The target is a DUF4286 family protein from Bergeyella cardium.

Target sequence, possibly a single domain: MSILSLTFHCPEAVIKNWEKYFNQQLLQSIQGFKSVHQHIFSEIYSEMINEGKNYNLLLFFSTSSDRDDFLNSELLHLKDTIETIFSGEVMTFATLLNAISSSL

Starting nanobody, numbered sequentially along the chain: QVQLVESGGGLVQAGDSLRLSCAASGRLSDILAMGWFRQAPGKERERVASIILKGGKTDYADSVKGRFTISRDNAKRTLYLQMNTLKPEDTAVYYCAAEDYLGAMYWGQGTQVTVSS

Folding the sequences together gives this model.
């Protein structure tokens, strides 16, 4: 099971607009990602950051090939959309994870 | 992986100033924020100050606002804590910390600050 972890850092000023974007656009986009079989969207708790919020999106793929295709296609489009909507204020970080064990 | 080494601790008197330094090595591209925490004997570790690396937004615990200043030097890969008007209650081990964008924390070994009355 191949996983893509996306972390979004949203400064305080954009949180309200981010939550609207998430609920109105991002969730629908995730449902349209044909190679993605499951997702988990979460808030990251931080000991260090009091202002702003960090969100994490886990995307689950059957194969590393499907994930690689996503990285070079849908992910680039998603990052461009976020850059445009938020004028570059939302930071996006990507991490590749390969599941060793899961009960999900 | 980031590695953090603190320096600049010591024994001082109330009203004195100290400047702590934290040398960072390794990859900082995955680090969202850096900061200082402290732990006094018998107390929980508390956040003292933090800085978000992109944009430089700082935040401080109420107990140190106006007395402590966090700053960084990107060229030297160094985080600083300027501590002014030190009080006995500032006595603690001070830890440099980094938080990556997955929420993982990286800690230095700590440096002792002792403020005598």
């Amino acid at each position: 099971m191949s996983i893509l972890s996306l972390t979004f850092h949203c400064p305080e000023a954009v949180i309200k607009n981010w939550e609207k974007y998430f609920n109105q656009q991002l969730l629908q986009s995730i449902q349209g990602f044909k190679s993605v079989h499951q997702h988990i969207f979460s808030e990251i708790y931080s000991e260090m950051i009091n202002e702003g919020k960090n969100y994490n999106l886990l995307l689950f793929f059957s194969t590393s090939s499907d994930r690689d295709d996503f990285l070079n296609s849908e992910l680039l489009h998603l990052k461009d959309t976020i850059e445009t909507i938020f004028s570059g204020e939302v930071m996006t970080f990507a991490t590749l994870l390969n599941a060793i064990s899961s009960s999900l | 992986q980031v590695q953090l080494v603190e320096s600049g601790g010591g024994l001082v008197q109330a009203g004195d100033s100290l400047r702590l330094s934290c040398a960072a090595s390794g990859r900082l591209s995955d680090i969202l924020a850096m900061g200082w925490f402290r732990q006094a004997p018998g107390k929980e570790r508390e956040r003292v100050a933090s800085i978000i690396l992109k944009g430089g937004k700082t935040d401080y615990a109420d107990s140190v606002k106006g007395r402590f200043t966090i700053s960084r030097d990107n060229a030297k890969r160094t985080l600083y804590l300027q501590m002014n008007t030190l009080k006995p209650e500032d006595t603690a081990v001070y830890y440099c910390a980094a938080e990556d964008y997955l929420g993982a924390m990286y800690w230095g070994q700590g440096t002792q600050v002792t403020v005598s009355s």

Every structure and effect on binding described here comes from computation, not experiment.

The variant with Ala33→Leu, Ile52→Val and Lys54→Pro is predicted to bind worse than the starting design, so we drop it. Leu33 in CDR1 meets the target's Met48 and Ile49, as alanine did. In CDR2, Val52 settles against the target's His9, and Pro54 keeps lysine's contact with Met91. The binder's Leu32 loses touch with Ile49, but the contacts offer no clear explanation.

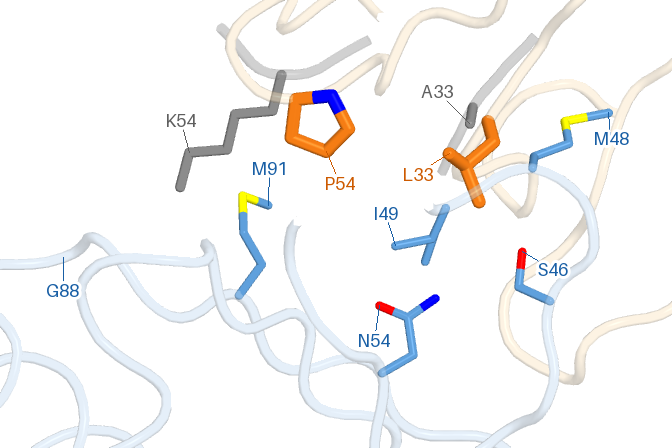
Ala33→Leu and Lys54→Pro near the target's Met48, Ile49 and Met91, with old side chains gray, new ones orange and target residues blue. These views use one predicted model apiece and draw its polar contacts as dashes; the description keeps to bonds found in a majority of the models.

Given Gly35→Ser and Leu102→Ile, the model expects greatly diminished binding. The binder's Gly35 only grazes the target's Met48, while Leu102 in CDR3 skims strand residues including Ser5, Thr7 and Thr95. The variant cannot be placed reliably on the target. Both substitutions add bulk near the backbone, which may be hard to accommodate.

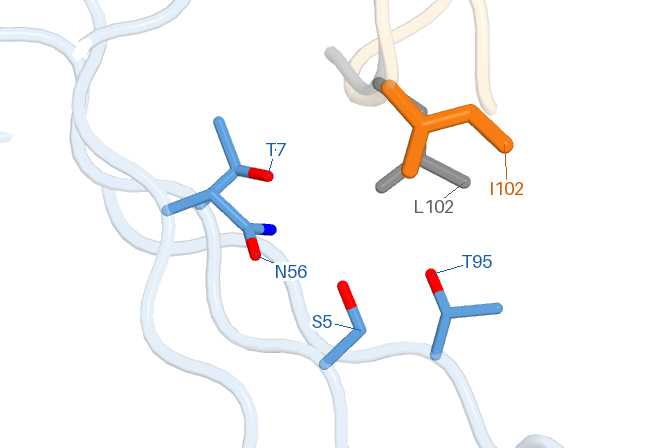
Leu102→Ile beside the target's Ser5, Thr7, Asn56 and Thr95.

If Asp59→Ser and Glu99→Asp go ahead, the running best is predicted to remain much the better binder. Serine removes a negative charge near the target's Glu51, which should help. Aspartate, however, shortens a CDR3 side chain that hydrogen-bonds to the target's Ser46 and lies against Met48. Lost reach is a plausible cause, though no dependable complex emerges to show it.

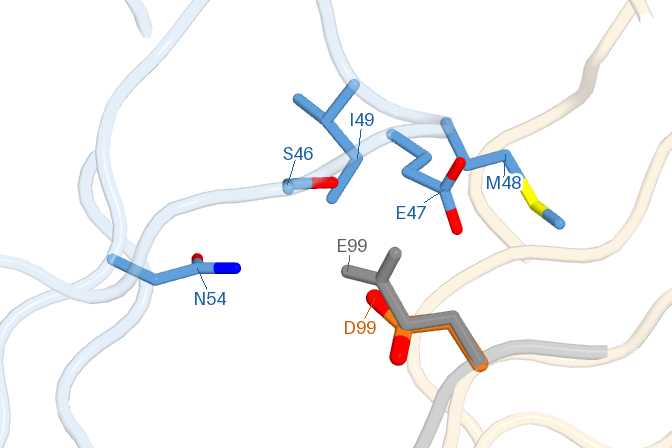
Glu99→Asp, laid onto the earlier design's pose, near the target's Ser46, Glu47 and Met48.

The variant with Ser29→Ala, Gly35→Phe and Tyr101→Lys is another to drop, with far weaker predicted binding. The binder's Ser29 only brushes the target's Phe93, but Tyr101 rests against Thr7 and Phe93 and hydrogen-bonds to Thr95. Lysine gives up that ring, while phenylalanine may crowd position 35. With the binding arrangement uncertain, we cannot divide the blame.

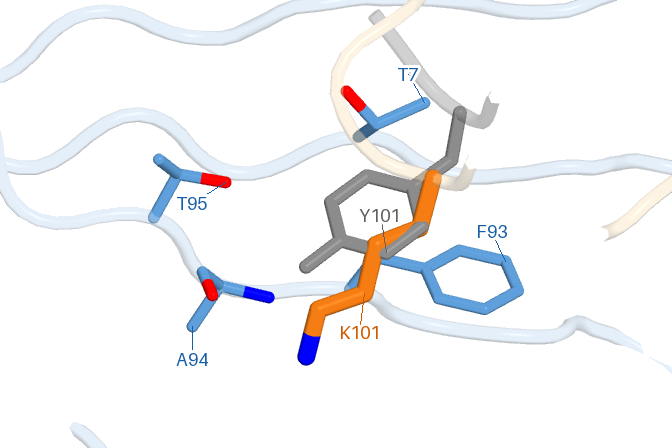
Tyr101→Lys, laid onto the earlier design's pose, near the target's Thr7, Phe93 and Thr95.

Given Leu32→Lys alone, expected binding falls sharply. This CDR1 leucine nestles against the target's His9, Ile49 and Phe93, and the lysine variant finds no convincing fit. A long, positively charged side chain probably suits this largely nonpolar patch poorly.

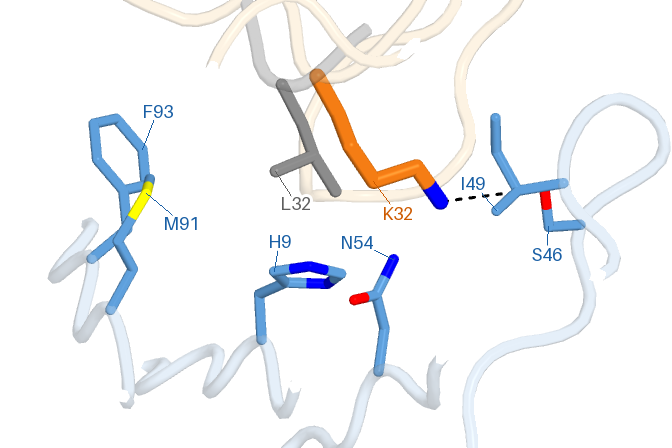
Leu32→Lys among the target's His9, Ile49 and Phe93.

If Glu99→Gln goes ahead, the running best should still bind better, according to the model. Glutamine keeps glutamate's length but loses its charge, and the complex becomes uncertain. We can infer that reach alone is insufficient: the carboxylate may be the better hydrogen-bond partner for the target's Ser46.

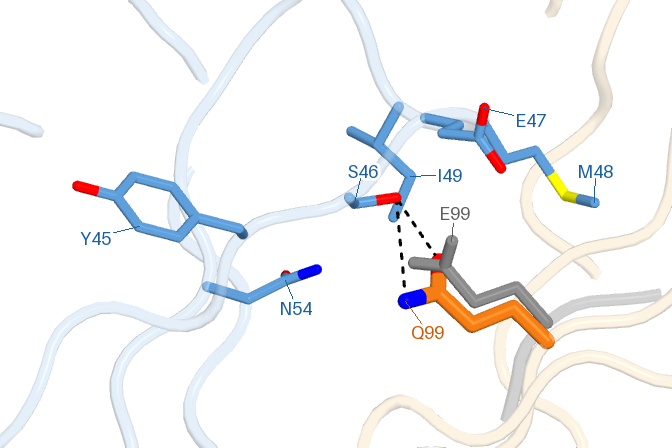
Glu99→Gln beside the target's Ser46, Glu47 and Met48.

The variant with Ser29→Asp, Leu32→Gln and Ser50→Tyr is a keeper, predicted to bind better, and becomes the running best. Asp29 makes no lasting contact. Gln32 trades leucine's nonpolar contacts for a hydrogen bond to the target's Asn54. In CDR2, Ser50 engaged only the target's Met48, whereas Tyr50 spreads along Met48, Ile49 and Asn50, hydrogen-bonding to Asn50's side chain and backbone. The binder's framework Arg47 also gains a bond to the Met48 backbone. The substitutions arrive together, so this design cannot separate their contributions.

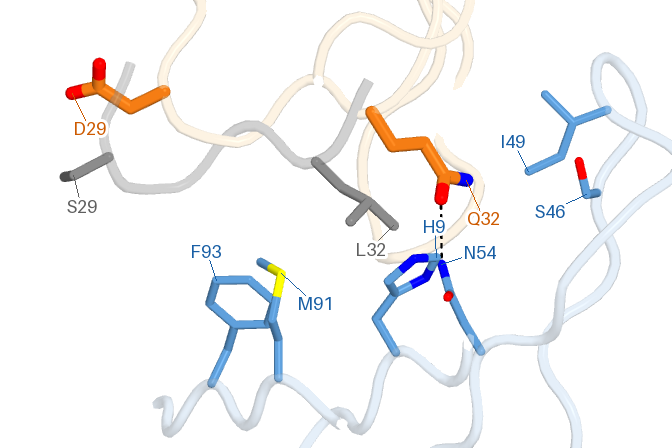
Leu32→Gln and Ser29→Asp near the target's His9, Ile49, Asn54 and Phe93.

Given Gly35→Arg, Ile52→Leu and Asp59→Glu, the model expects much poorer binding and offers no trustworthy complex. In the running best, the binder's Ile52 leans on the target's Glu51, and Asp59 hydrogen-bonds to Asn50. Reshaping either could disturb these contacts, and arginine may not fit beside Met48. Every replacement of Gly35 so far fares badly, though always in company.

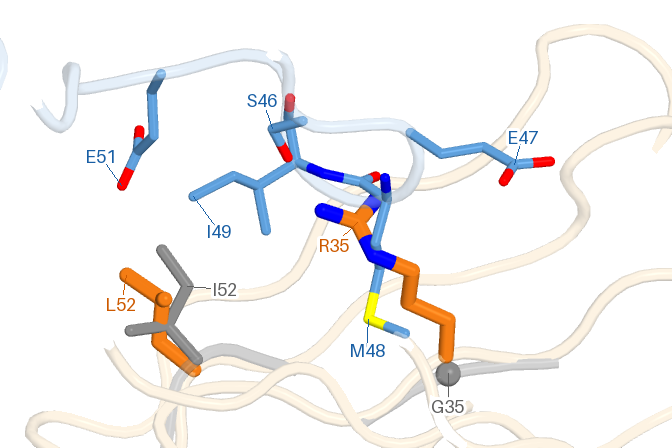
Gly35→Arg and Ile52→Leu, laid onto the earlier design's pose, near the target's Met48, Ile49 and Glu51.

If Ile52→Pro, Glu99→Leu and Tyr101→Leu go ahead, the running best is expected to stay far ahead. The variant's placement is unresolved, but the chemistry suggests why it suffers. Leucine cannot reproduce Glu99's hydrogen bonds to the target's Ser46 and the backbone of Glu47 and Met48. Position 101 loses its ring against the target's His9 and Phe93, and proline may distort CDR2.

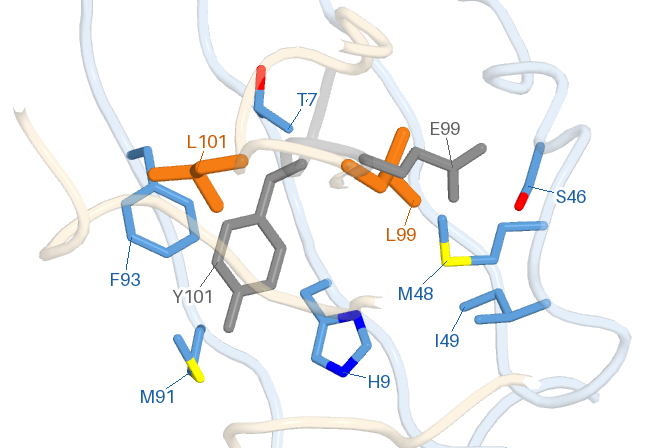
Glu99→Leu and Tyr101→Leu, laid onto the earlier design's pose, near the target's His9, Ser46, Met48 and Phe93.

The Tyr50→Ser variant is predicted to bind worse and is dropped. This reversal isolates one of the earlier substitutions. Serine bonds to the target's Met48 backbone but gives up tyrosine's contacts with Ile49 and Asn50, and the binder's framework Phe37 and Arg47 lose contacts too. Tyrosine thus appears both to cover the target loop and to help seat its own neighbors.

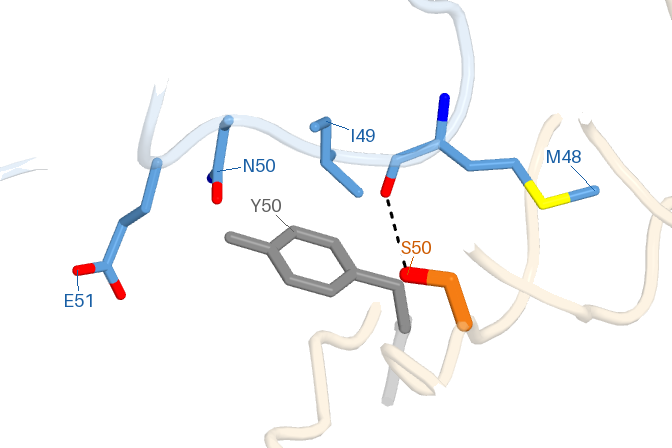
Tyr50→Ser beside the target's Met48, Ile49, Asn50 and Glu51.

Given Gly103→Asp, predicted binding is greatly diminished, and the model cannot settle on a complex. This CDR3 glycine sits lightly against the target's Ile44 and Tyr45. There may be no room for a charged side chain, or the loop may need glycine's flexibility. Notice that slight contact does not make a position free to vary.

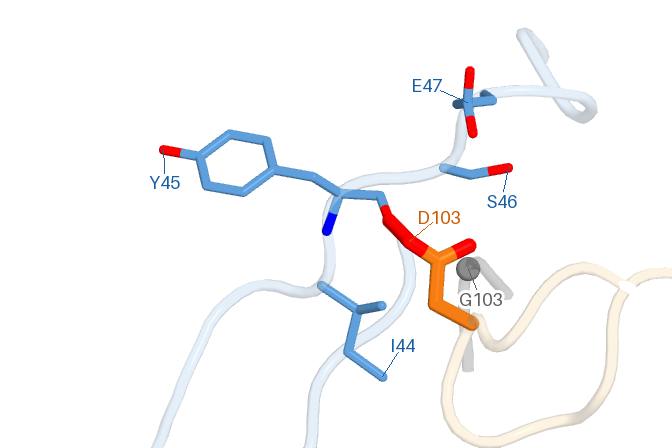
Gly103→Asp near the target's Ile44, Tyr45, Ser46 and Glu47.

If Ile52→Val, Tyr101→His and Met105→Asn go ahead, the running best keeps its predicted advantage. Val52 loses contact with the target's Glu51. His101 meets Thr7 and Phe93 but lacks tyrosine's contact with His9 and backbone bond to the target's Asn54. Asn105 only grazes Met48, against which methionine rested. Smaller side chains plausibly leave the interface less well filled.

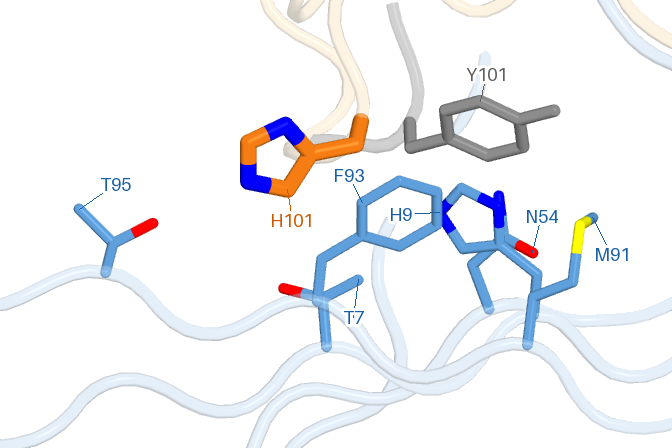
Tyr101→His near the target's Thr7, His9, Asn54 and Phe93.

The Tyr101→Trp variant is predicted to bind far better and becomes the running best. Tyrosine covered the target's His9 and Phe93; tryptophan also reaches Thr7 and Met91, and its backbone bonds to Thr7 in place of Asn54. In the binder's CDR1, Asp30 now meets Phe93, while Gln32 gains contact with Ile49 and a hydrogen bond to His9. The broader ring probably covers this face of the target's strands more completely.

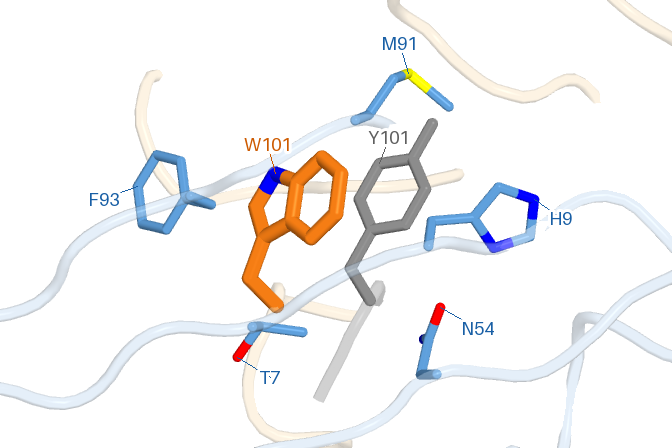
Tyr101→Trp with the target's Thr7, His9, Met91 and Phe93.

Given Asp30→Asn and Asp59→Asn, the model expects improved binding, so both carry into the running best. Asn30 still lies against the target's Phe93, and Asn59 is only loosely near Asn50 and Glu51. The contacts change too little to explain the gain. Removing negative charge beside an aromatic ring and an acidic loop may help, but neither substitution is tested alone.

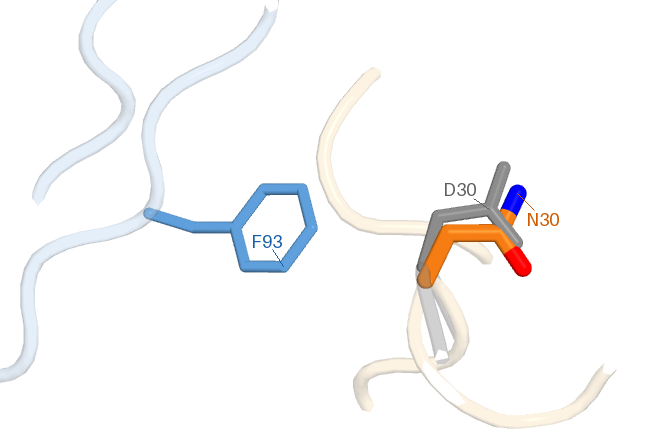
Asp30→Asn beside the target's Phe93.

If Ile52→Val, Ala97→Ser and Glu99→Asp go ahead, the running best is predicted to remain the better binder. Val52 gives up isoleucine's contact with the target's Ile49, while Ser97, like alanine, hardly reaches Met48. Asp99 keeps the hydrogen bond to Ser46 but loses the one to the Glu47 backbone, again suggesting that length matters alongside charge.

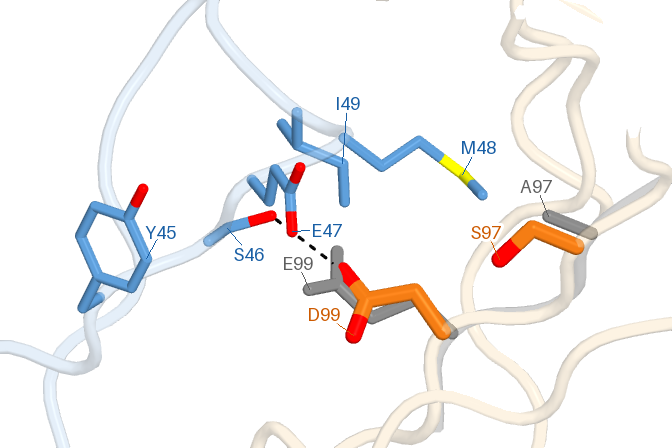
Glu99→Asp and Ala97→Ser near the target's Ser46, Glu47 and Met48.

The variant with Gln32→Arg and Glu99→Pro is dropped, with far weaker predicted binding and no reliable placement. Gln32 was hydrogen-bonded to the target's His9 and Asn54, and arginine, like lysine earlier, brings a long positive side chain to this site. Proline cannot supply Glu99's bonds to Ser46 and Glu47. Either change could be responsible.

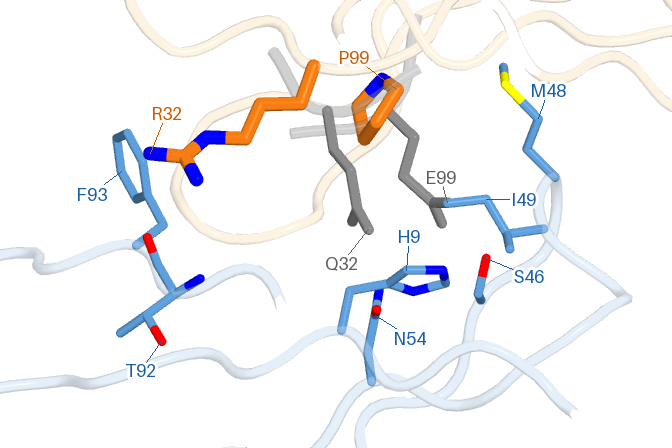
Glu99→Pro and Gln32→Arg, laid onto the earlier design's pose, near the target's His9, Ser46, Met48 and Asn54.

Given Glu99→Asp, Trp101→Arg and Gly103→Ala, expected binding is much diminished. Arg101 retains the backbone bond to the target's Thr7 and touches Phe93, but leaves His9 and Met91. Asp99 again misses the Glu47 backbone, while Ala103 stays at the fringe of Ile44 and Tyr45. The binder's Asn30 and Gln32 lose contacts too. Losing the broad ring is a likely contributor, though it is not isolated here.

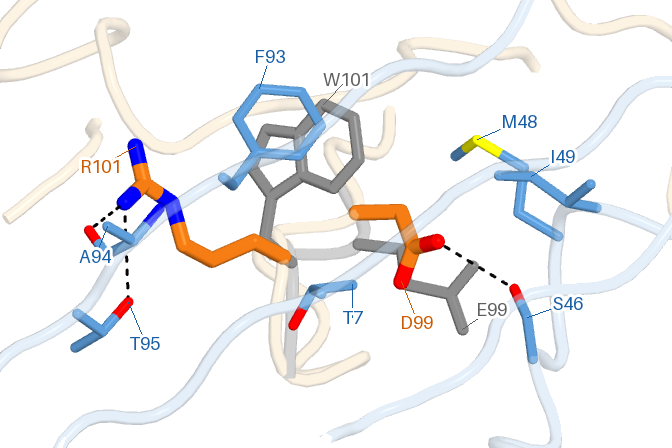
Trp101→Arg and Glu99→Asp near the target's Thr7, Ser46, Met48 and Phe93.

The best design overall carries Ser29→Asp, Asp30→Asn, Leu32→Gln, Ser50→Tyr, Asp59→Asn and Tyr101→Trp. It has a confidently modelled interface and is predicted to bind far better than the starting nanobody.

Its sequence: QVQLVESGGGLVQAGDSLRLSCAASGRLDNIQAMGWFRQAPGKERERVAYIILKGGKTNYADSVKGRFTISRDNAKRTLYLQMNTLKPEDTAVYYCAAEDWLGAMYWGQGTQVTVSS

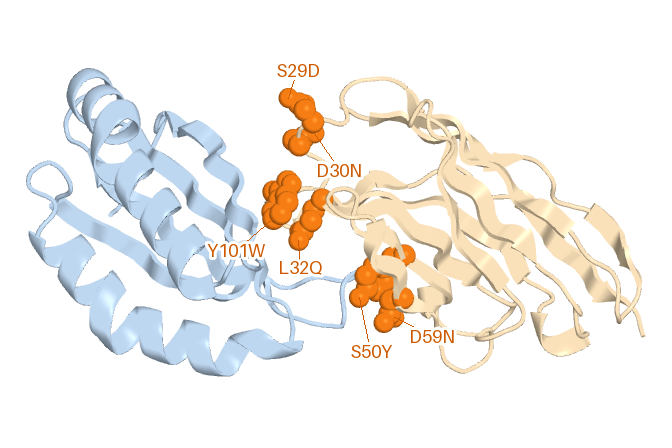
The final complex, with the target pale blue, the binder pale orange and side chains that differ from the start as orange spheres.

The predictions favor a binder that holds two parts of this target. On the strand surface of Thr7, His9, Met91 and Phe93, they favor a broad aromatic ring, with tryptophan the best tried at binder position 101. Beside it, a neutral Gln32 can hydrogen-bond to the target's His9 and Asn54.

Along the target loop from Ser46 to Glu51, they favor tyrosine at binder position 50, for its ring and hydrogen bonds, and glutamate at 99, for its reach and charge. The binder's Phe37 and Met105 rest against Met48, Ile52 meets Ile49, Arg47 bonds to the loop backbone, and Arg45 forms a salt bridge with the target's Glu47. Neutral asparagines at binder positions 30 and 59 are favored as a pair.

The predictions argue against positive charge at binder position 32, replacing Glu99, smaller or nonaromatic residues at 101, and aspartate at 103. Keeping Gly35 and Ile52 also looks prudent, although that evidence comes only from combined substitutions.